# Redesigning a minibinder for an opossum C-type lectin

The target is C-type lectin domain family 4 member K-like isoform X1 from Gracilinanus agilis, or possibly one domain of it: MSWKDSEQYCVSKGSHLTSVTSVEEQEFLYRRANGTYYWIGLNNQNAVGWQWIDGTPYDEAKTKEFWANGKPSNEKENENCAHFWAKTRQSWNNYLCMFSLKFICKWDCRSSKMCKGIEILGS

The starting design is a 66-residue minibinder: GKVEVKVSQEKFDKLFKNEEFRRFIEENNVKLTLEEDKDGRPYVVMIAKSEKAEEIRKKLEEFISQ

This is the structural model for those sequences.
Amino acid sequence: MSWKDSEQYCVSKGSHLTSVTSVEEQEFLYRRANGTYYWIGLNNQNAVGWQWIDGTPYDEAKTKEFWANGKPSNEKENENCAHFWAKTRQSWNNYLCMFSLKFICKWDCRSSKMCKGIEILGS
Amino acid sequence: GKVEVKVSQEKFDKLFKNEEFRRFIEENNVKLTLEEDKDGRPYVVMIAKSEKAEEIRKKLEEFISQ
Repeated sequence: MSWKDSEQYCVSKGSHLTSVTSVEEQEFLYRRANGTYYWIGLNNQNAVGWQWIDGTPYDEAKTKEFWANGKPSNEKENENCAHFWAKTRQSWNNYLCMFSLKFICKWDCRSSKMCKGIEILGS
Repeated sequence: GKVEVKVSQEKFDKLFKNEEFRRFIEENNVKLTLEEDKDGRPYVVMIAKSEKAEEIRKKLEEFISQ
């Protein structure tokens, strides 16, 4: 699914495309992603910069090392969605939001009776 | 029918700078996926499901060969 369709799917299940806010969470996803491409909730589709679609504050300093070397790049101006690529622990890359990828939904367990935590979807 | 046309990510990114190519992708509802080969190199799969799929394949291959 595209980034937008992936988020719409996650929302339909009571979740959002995942945020990643800790080393532990990054490591969990790194091991589960297994070298394929997954949309995450990080996007730059508005004039305010990179943001998590689930409303989690984006902390560049805490997450700087999760980006792949030289990323995010904006050379092409239209690579405004981030995906996970688990070849290294620097797993984030920005790319074209229209691409159909697998994706990761994350539930806020404090607000959901049927909490799944994190689910990798789309194939 | 259905067709799939593969191209390296590097080549796709160069093609996508071309306005005519972008319009062709959009107008023909070509689905784009990013995958990895066995050596870990990224490539794009361009997918069309249409009664015109073979015509779409030929045009996509023409863009790639430029």

The site combines the target's aromatic Tyr37, Trp85, Tyr95 and Phe99 with Leu96, Met98 and Ser100, flanked by charged residues such as Lys76, Glu79 and Lys87. The binder meets it mainly with its first helix and second strand.

All structures and outcomes here come from computation, with nothing measured in a lab. Each round tests one substitution against the best design so far, called the parent sequence.

## Round 1: Asp13 to Pro

What does proline do in the binder's first helix?

Prediction: The variant ranks worse. Asp13 forms a salt bridge with the target's Lys76 and a hydrogen bond to its Tyr95, while proline keeps no steady contact and may distort the helix. The binder's Gln9 picks up a hydrogen bond to Tyr95, apparently too little to compensate.

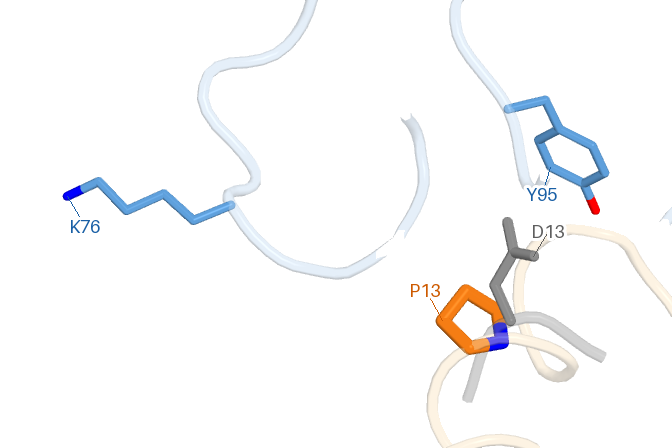
Asp13 to Pro beside Lys76 and Tyr95, with the old side chain gray, the new one orange and target residues blue. The close-ups each come from a single predicted structure, whose polar contacts are dashed; the discussion ignores those that don't recur across predictions.

## Round 2: Leu32 to Glu

How does a charge fare in the second strand?

Prediction: It ranks far worse. Leu32 lies against the target's Met98 and Phe99, with a backbone hydrogen bond to Ser100. With glutamate, the binder cannot be placed reliably, probably because burying a charge against these greasy side chains is costly.

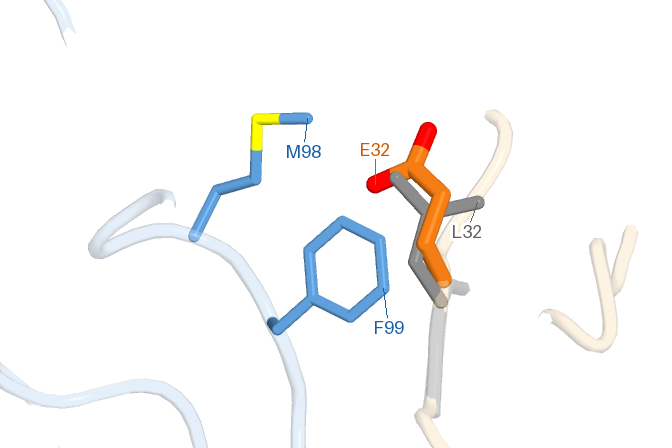
Leu32 to Glu, with the target's Met98 and Phe99.

## Round 3: Glu36 to His

Can histidine stand in for glutamate?

Prediction: The ranking is worse. Glu36 hydrogen-bonds to the target's Tyr37 and Trp85 and pairs with its Lys87. Histidine still touches Tyr37 and bonds to the target's Gly35 backbone, but gives up Trp85 and the salt bridge, seemingly a poor exchange.

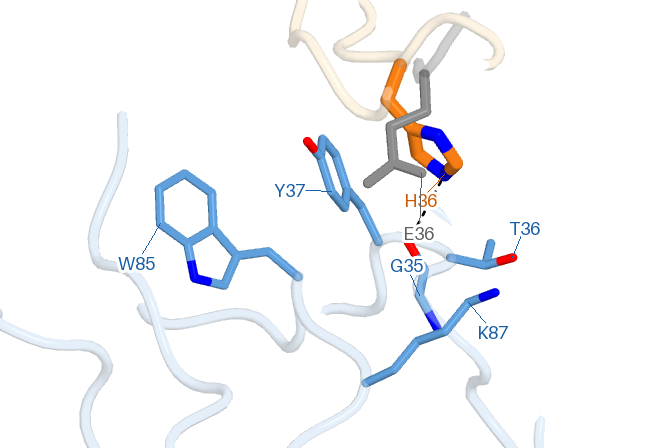
Glu36 to His, near the target's Gly35, Tyr37, Trp85 and Lys87.

## Round 4: Phe16 to Met

What if a ring becomes a flexible chain?

Prediction: This design ranks far worse. Phe16 rests on the target's Leu96 and Met98, whereas the methionine variant has no dependable binding pose. Both residues are hydrophobic, so the ring's breadth and rigidity probably matter.

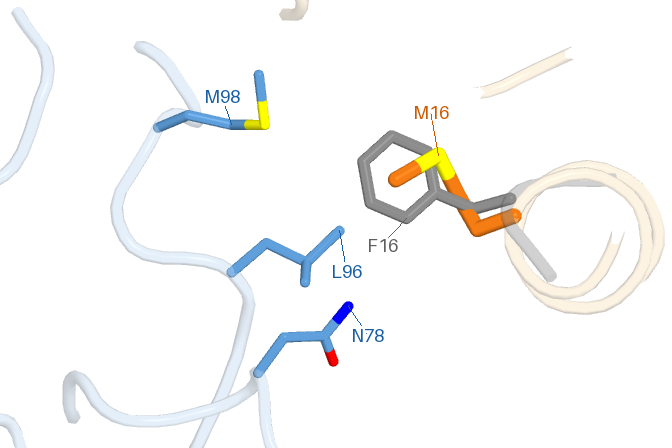
Phe16 to Met, with the target's Asn78, Leu96 and Met98.

## Round 5: Leu34 to Ile

Are these isomers interchangeable?

Prediction: Isoleucine ranks worse. Leu34 nestles among the target's Tyr37, Tyr95 and Phe99. Isoleucine loses Tyr95, and the binder's Glu36 stops leaning on the target's Trp85. Branching nearer the backbone may fit this aromatic cluster less well.

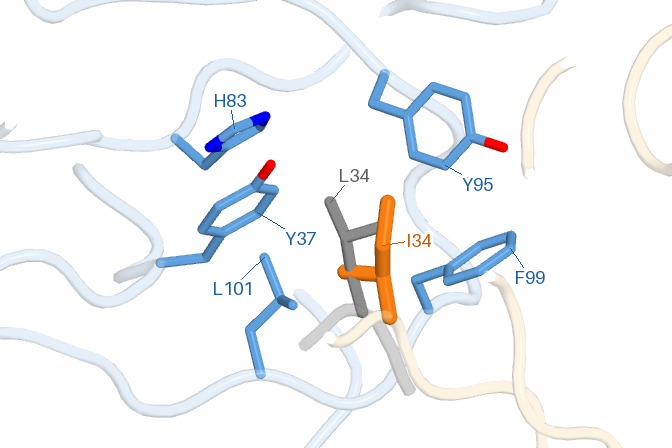
Leu34 to Ile, among the target's Tyr37, Tyr95 and Phe99.

## Round 6: Glu36 to Pro

What does proline do in the second strand?

Prediction: It ranks better and becomes the parent sequence. Pro36 gives up glutamate's hydrogen bonds and salt bridge but stays against the target's Tyr37, which the binder's Pro42 now joins. Elsewhere, the binder's Asp13 no longer lies against the target's Lys76. Proline rings sit well on aromatic faces, and a stiffer backbone may also help.

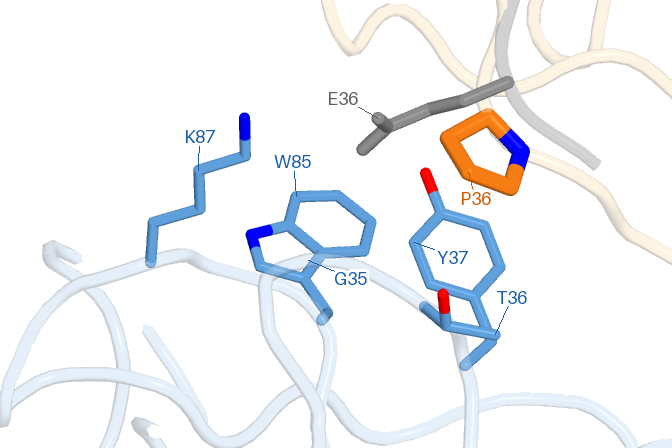
Glu36 to Pro, near the target's Tyr37, Trp85 and Lys87.

## Round 7: Thr33 to Leu

How does a larger hydrophobic residue do here?

Prediction: The substitution ranks worse. Thr33 only grazes the target's Phe99 and Ser100, while leucine presses against Ser100. A small polar residue may offer leucine little reward, and threonine generally favors strands more.

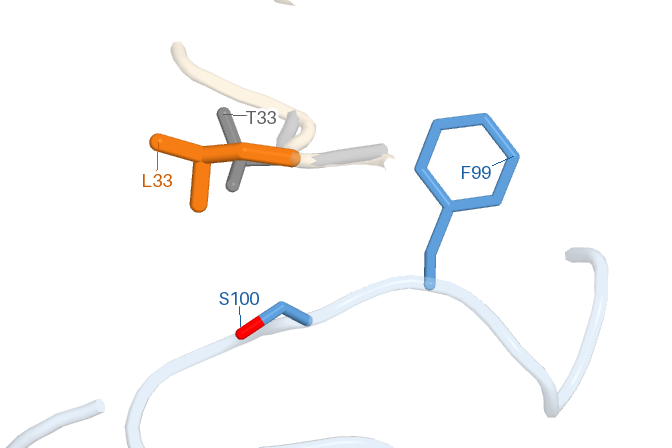
Thr33 to Leu, beside the target's Phe99 and Ser100.

## Round 8: Thr33 to Trp

And an aromatic at the same position?

Prediction: Tryptophan ranks far worse. It reaches the target's Ser100 and Leu101, but the binder's Lys31 loses its contact with Ser100. Together with leucine, this suggests that bulk here crowds the strand's edge.

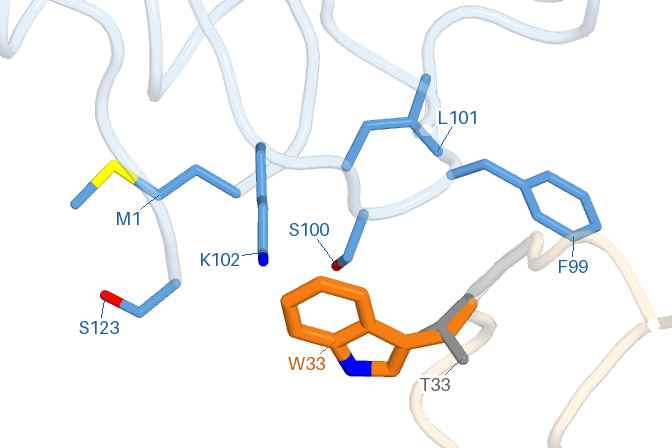
Thr33 to Trp, near the target's Phe99, Ser100 and Leu101.

## Round 9: Pro36 to Val

Can a similarly sized side chain replace proline?

Prediction: The result ranks far worse. Both residues touch the target's Tyr37, so the contacts don't explain the gap. Proline's ring shape or backbone restraint may be what counts.

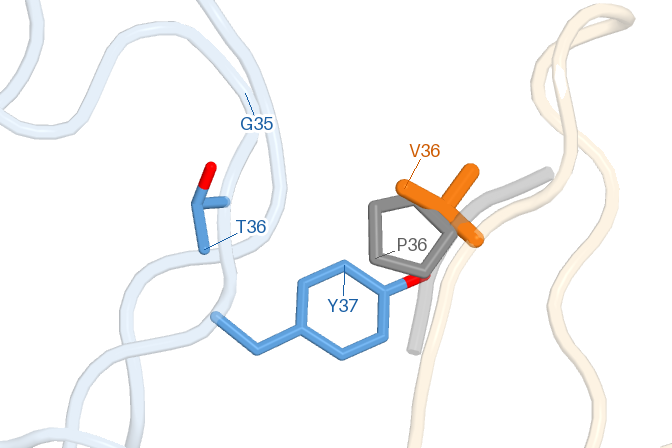
Pro36 to Val, with the target's Gly35, Thr36 and Tyr37.

## Round 10: Gly40 to Pro

What happens when the third strand's glycine is made rigid?

Prediction: The design ranks far worse. Gly40 brushes the target's Tyr37, and proline makes no lasting contact. The binder's Thr33 gains a hydrogen bond to the target's Ser100 backbone, and its Leu34 reaches the target's Leu101. The cost may lie in the fold, since glycine allows backbone angles that proline forbids.

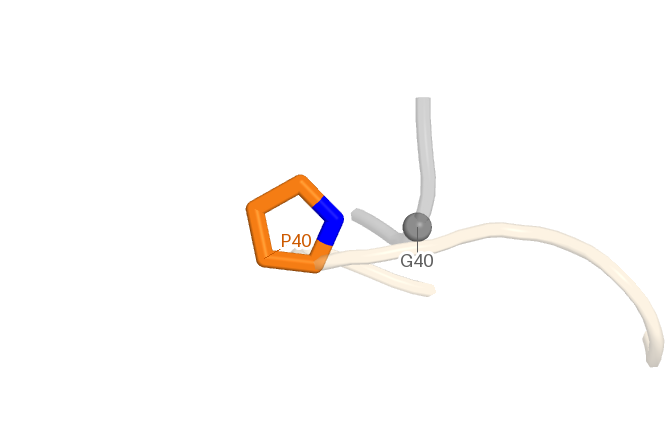
Gly40 to Pro, with the old binder laid onto the new pose and no target residue close enough to draw.

## Round 11: Pro36 to Trp

How does a large aromatic fare at position 36?

Prediction: It ranks far worse than the parent sequence. Proline's contact with the target's Tyr37 gives way to a complex with no trustworthy arrangement. Tryptophan may be too large, and it also removes proline's restraint.

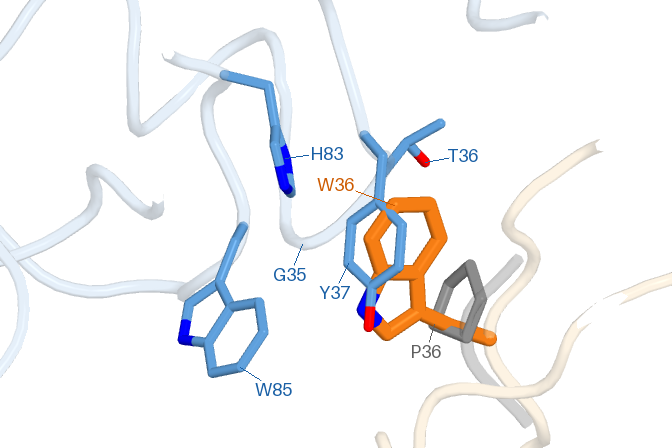
Pro36 to Trp, laid onto the earlier design's pose near the target's Tyr37, His83 and Trp85.

## Round 12: Gln9 to Lys

What does a longer, positive side chain do in the helix?

Prediction: Lysine ranks better, and the parent sequence now carries both Lys9 and Pro36. Gln9 rests on the target's Tyr95, while lysine spans Tyr95 and Trp85. Its long carbon chain can lie along aromatic rings and its charge can interact with their faces, which may explain the gain.

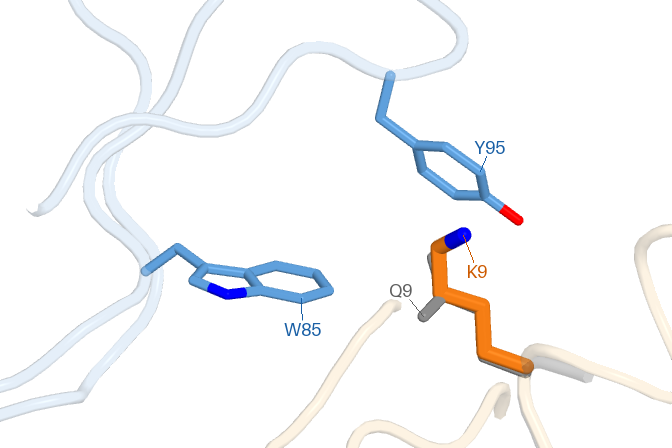
Gln9 to Lys, with the target's Trp85 and Tyr95.

## Round 13: Phe12 to Leu

Can leucine do this ring's job?

Prediction: The variant ranks far worse. Either residue meets the target's Phe99, so the contacts alone give no reason. Leucine may fill the space less completely, or support the binder's own core less well.

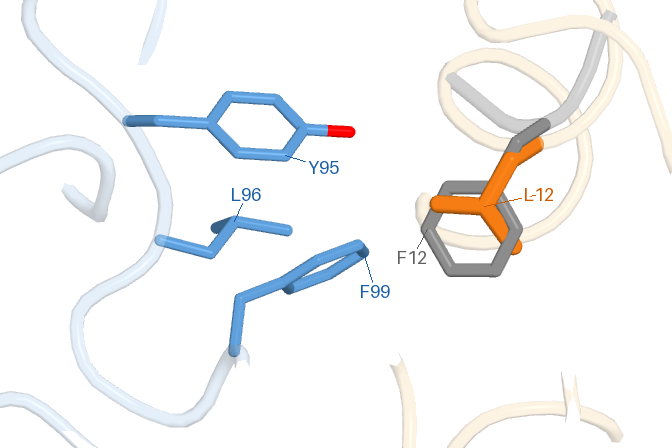
Phe12 to Leu, near the target's Tyr95, Leu96 and Phe99.

## Round 14: Lys9 to Asn

What about a short amide at position 9?

Prediction: Asparagine ranks far worse. It hydrogen-bonds to the target's Tyr95 but loses lysine's packing against Tyr95 and Trp85. The binder's Asp13 also trades its hydrogen bond to Tyr95 for a salt bridge with the target's Lys76. Reach seems valuable at position 9.

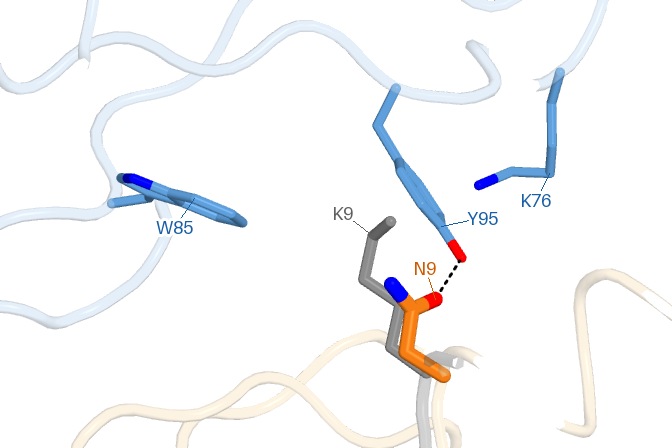
Lys9 to Asn, with the target's Lys76, Trp85 and Tyr95.

## Round 15: Asp13 to Lys

Asp13 sits near the target's like-charged Glu79, so what does reversing its charge do?

Prediction: The reversal ranks far worse. Lysine forms salt bridges with the target's Glu75 and Glu77, but the hydrogen bond to Tyr95 disappears and the binder's Lys9 loses the target's Trp85. Proline lost that hydrogen bond too, suggesting it matters more than exposed charge pairs.

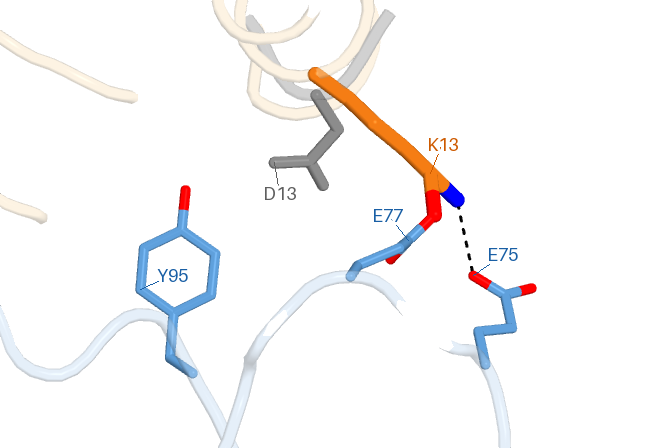
Asp13 to Lys, with the target's Glu75, Glu77 and Tyr95.

## Round 16: Arg41 to Gln

Does the charge at position 41 matter?

Prediction: The ranking is about the same, and the parent sequence keeps Arg41. Both side chains only skim the target's Tyr37, so this position probably contributes little.

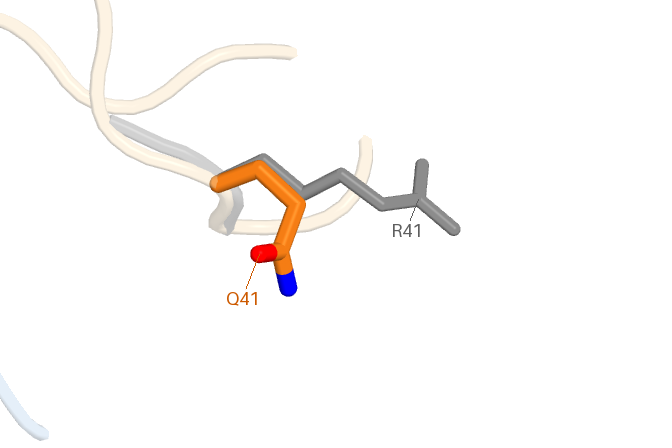
Arg41 to Gln, with no target residue close enough to draw.

## Round 17: Leu34 to Ile

How does isoleucine fare now that Lys9 and Pro36 are present?

Prediction: Again it ranks worse. This time it keeps leucine's contacts with the target's Tyr37, Tyr95 and Phe99, so losing Tyr95 cannot explain both results. A subtler mismatch in shape is more likely.

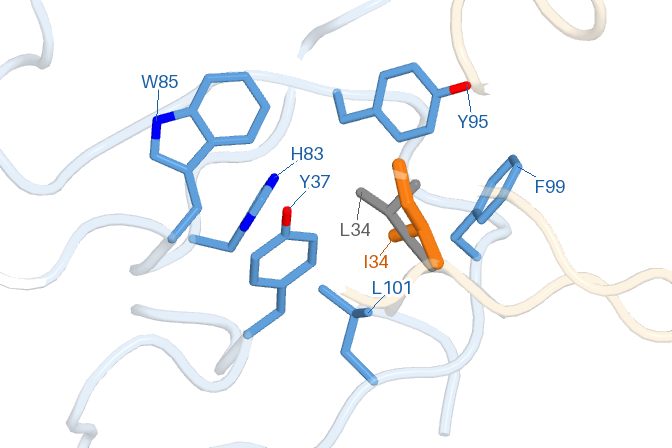
Leu34 to Ile, among the target's Tyr37, Trp85, Tyr95 and Phe99.

## Round 18: Pro42 to Thr

What does a hydroxyl group do at position 42?

Prediction: Threonine ranks far worse. Pro42 sits against the target's Tyr37 and Trp85, whereas threonine offers a hydrogen bond to Tyr37 instead. The binder's Lys9 also loses Trp85, though its Thr33 gains a bond to the target's Ser100 backbone. The new polar contacts apparently cannot replace the packing.

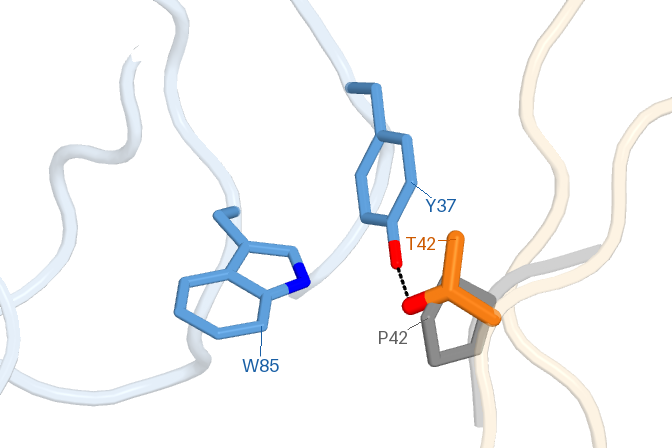
Pro42 to Thr, with the target's Tyr37 and Trp85.

## The final design

The best design, from round 12, combines Gln9 to Lys with Glu36 to Pro: GKVEVKVSKEKFDKLFKNEEFRRFIEENNVKLTLEPDKDGRPYVVMIAKSEKAEEIRKKLEEFISQ

It ranks far better than the start, and its interface is predicted with confidence.

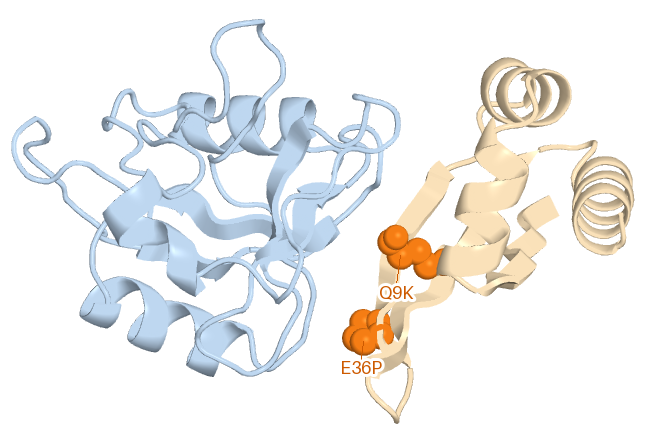
The final complex, with the target pale blue, the binder pale orange and the side chains that differ from the start as orange spheres.

## What this target wants

The predictions favor a closely fitted hydrophobic center. The binder's Phe12 and Leu32 cover the target's Phe99, as does Val44, which was never varied. Phe16 covers the target's Leu96 and Met98, and Leu34 fits among its Tyr37, Tyr95 and Phe99. Positions 12 and 16 appear to need rings, and position 34 prefers leucine to isoleucine. Position 32, whose backbone bonds to the target's Ser100, does best kept nonpolar.

Around that center, the favored binder has prolines at 36 and 42 against the target's Tyr37, a long lysine at 9 across its Trp85 and Tyr95, and aspartate at 13 to hydrogen-bond with Tyr95. Position 41 tolerates glutamine.

The predictions argue against bulk at 33 or 36, proline at 13 or 40, and a positive charge at 13. They also discourage giving up aromatic packing for a new hydrogen bond or salt bridge, since several variants gain such bonds and still rank worse.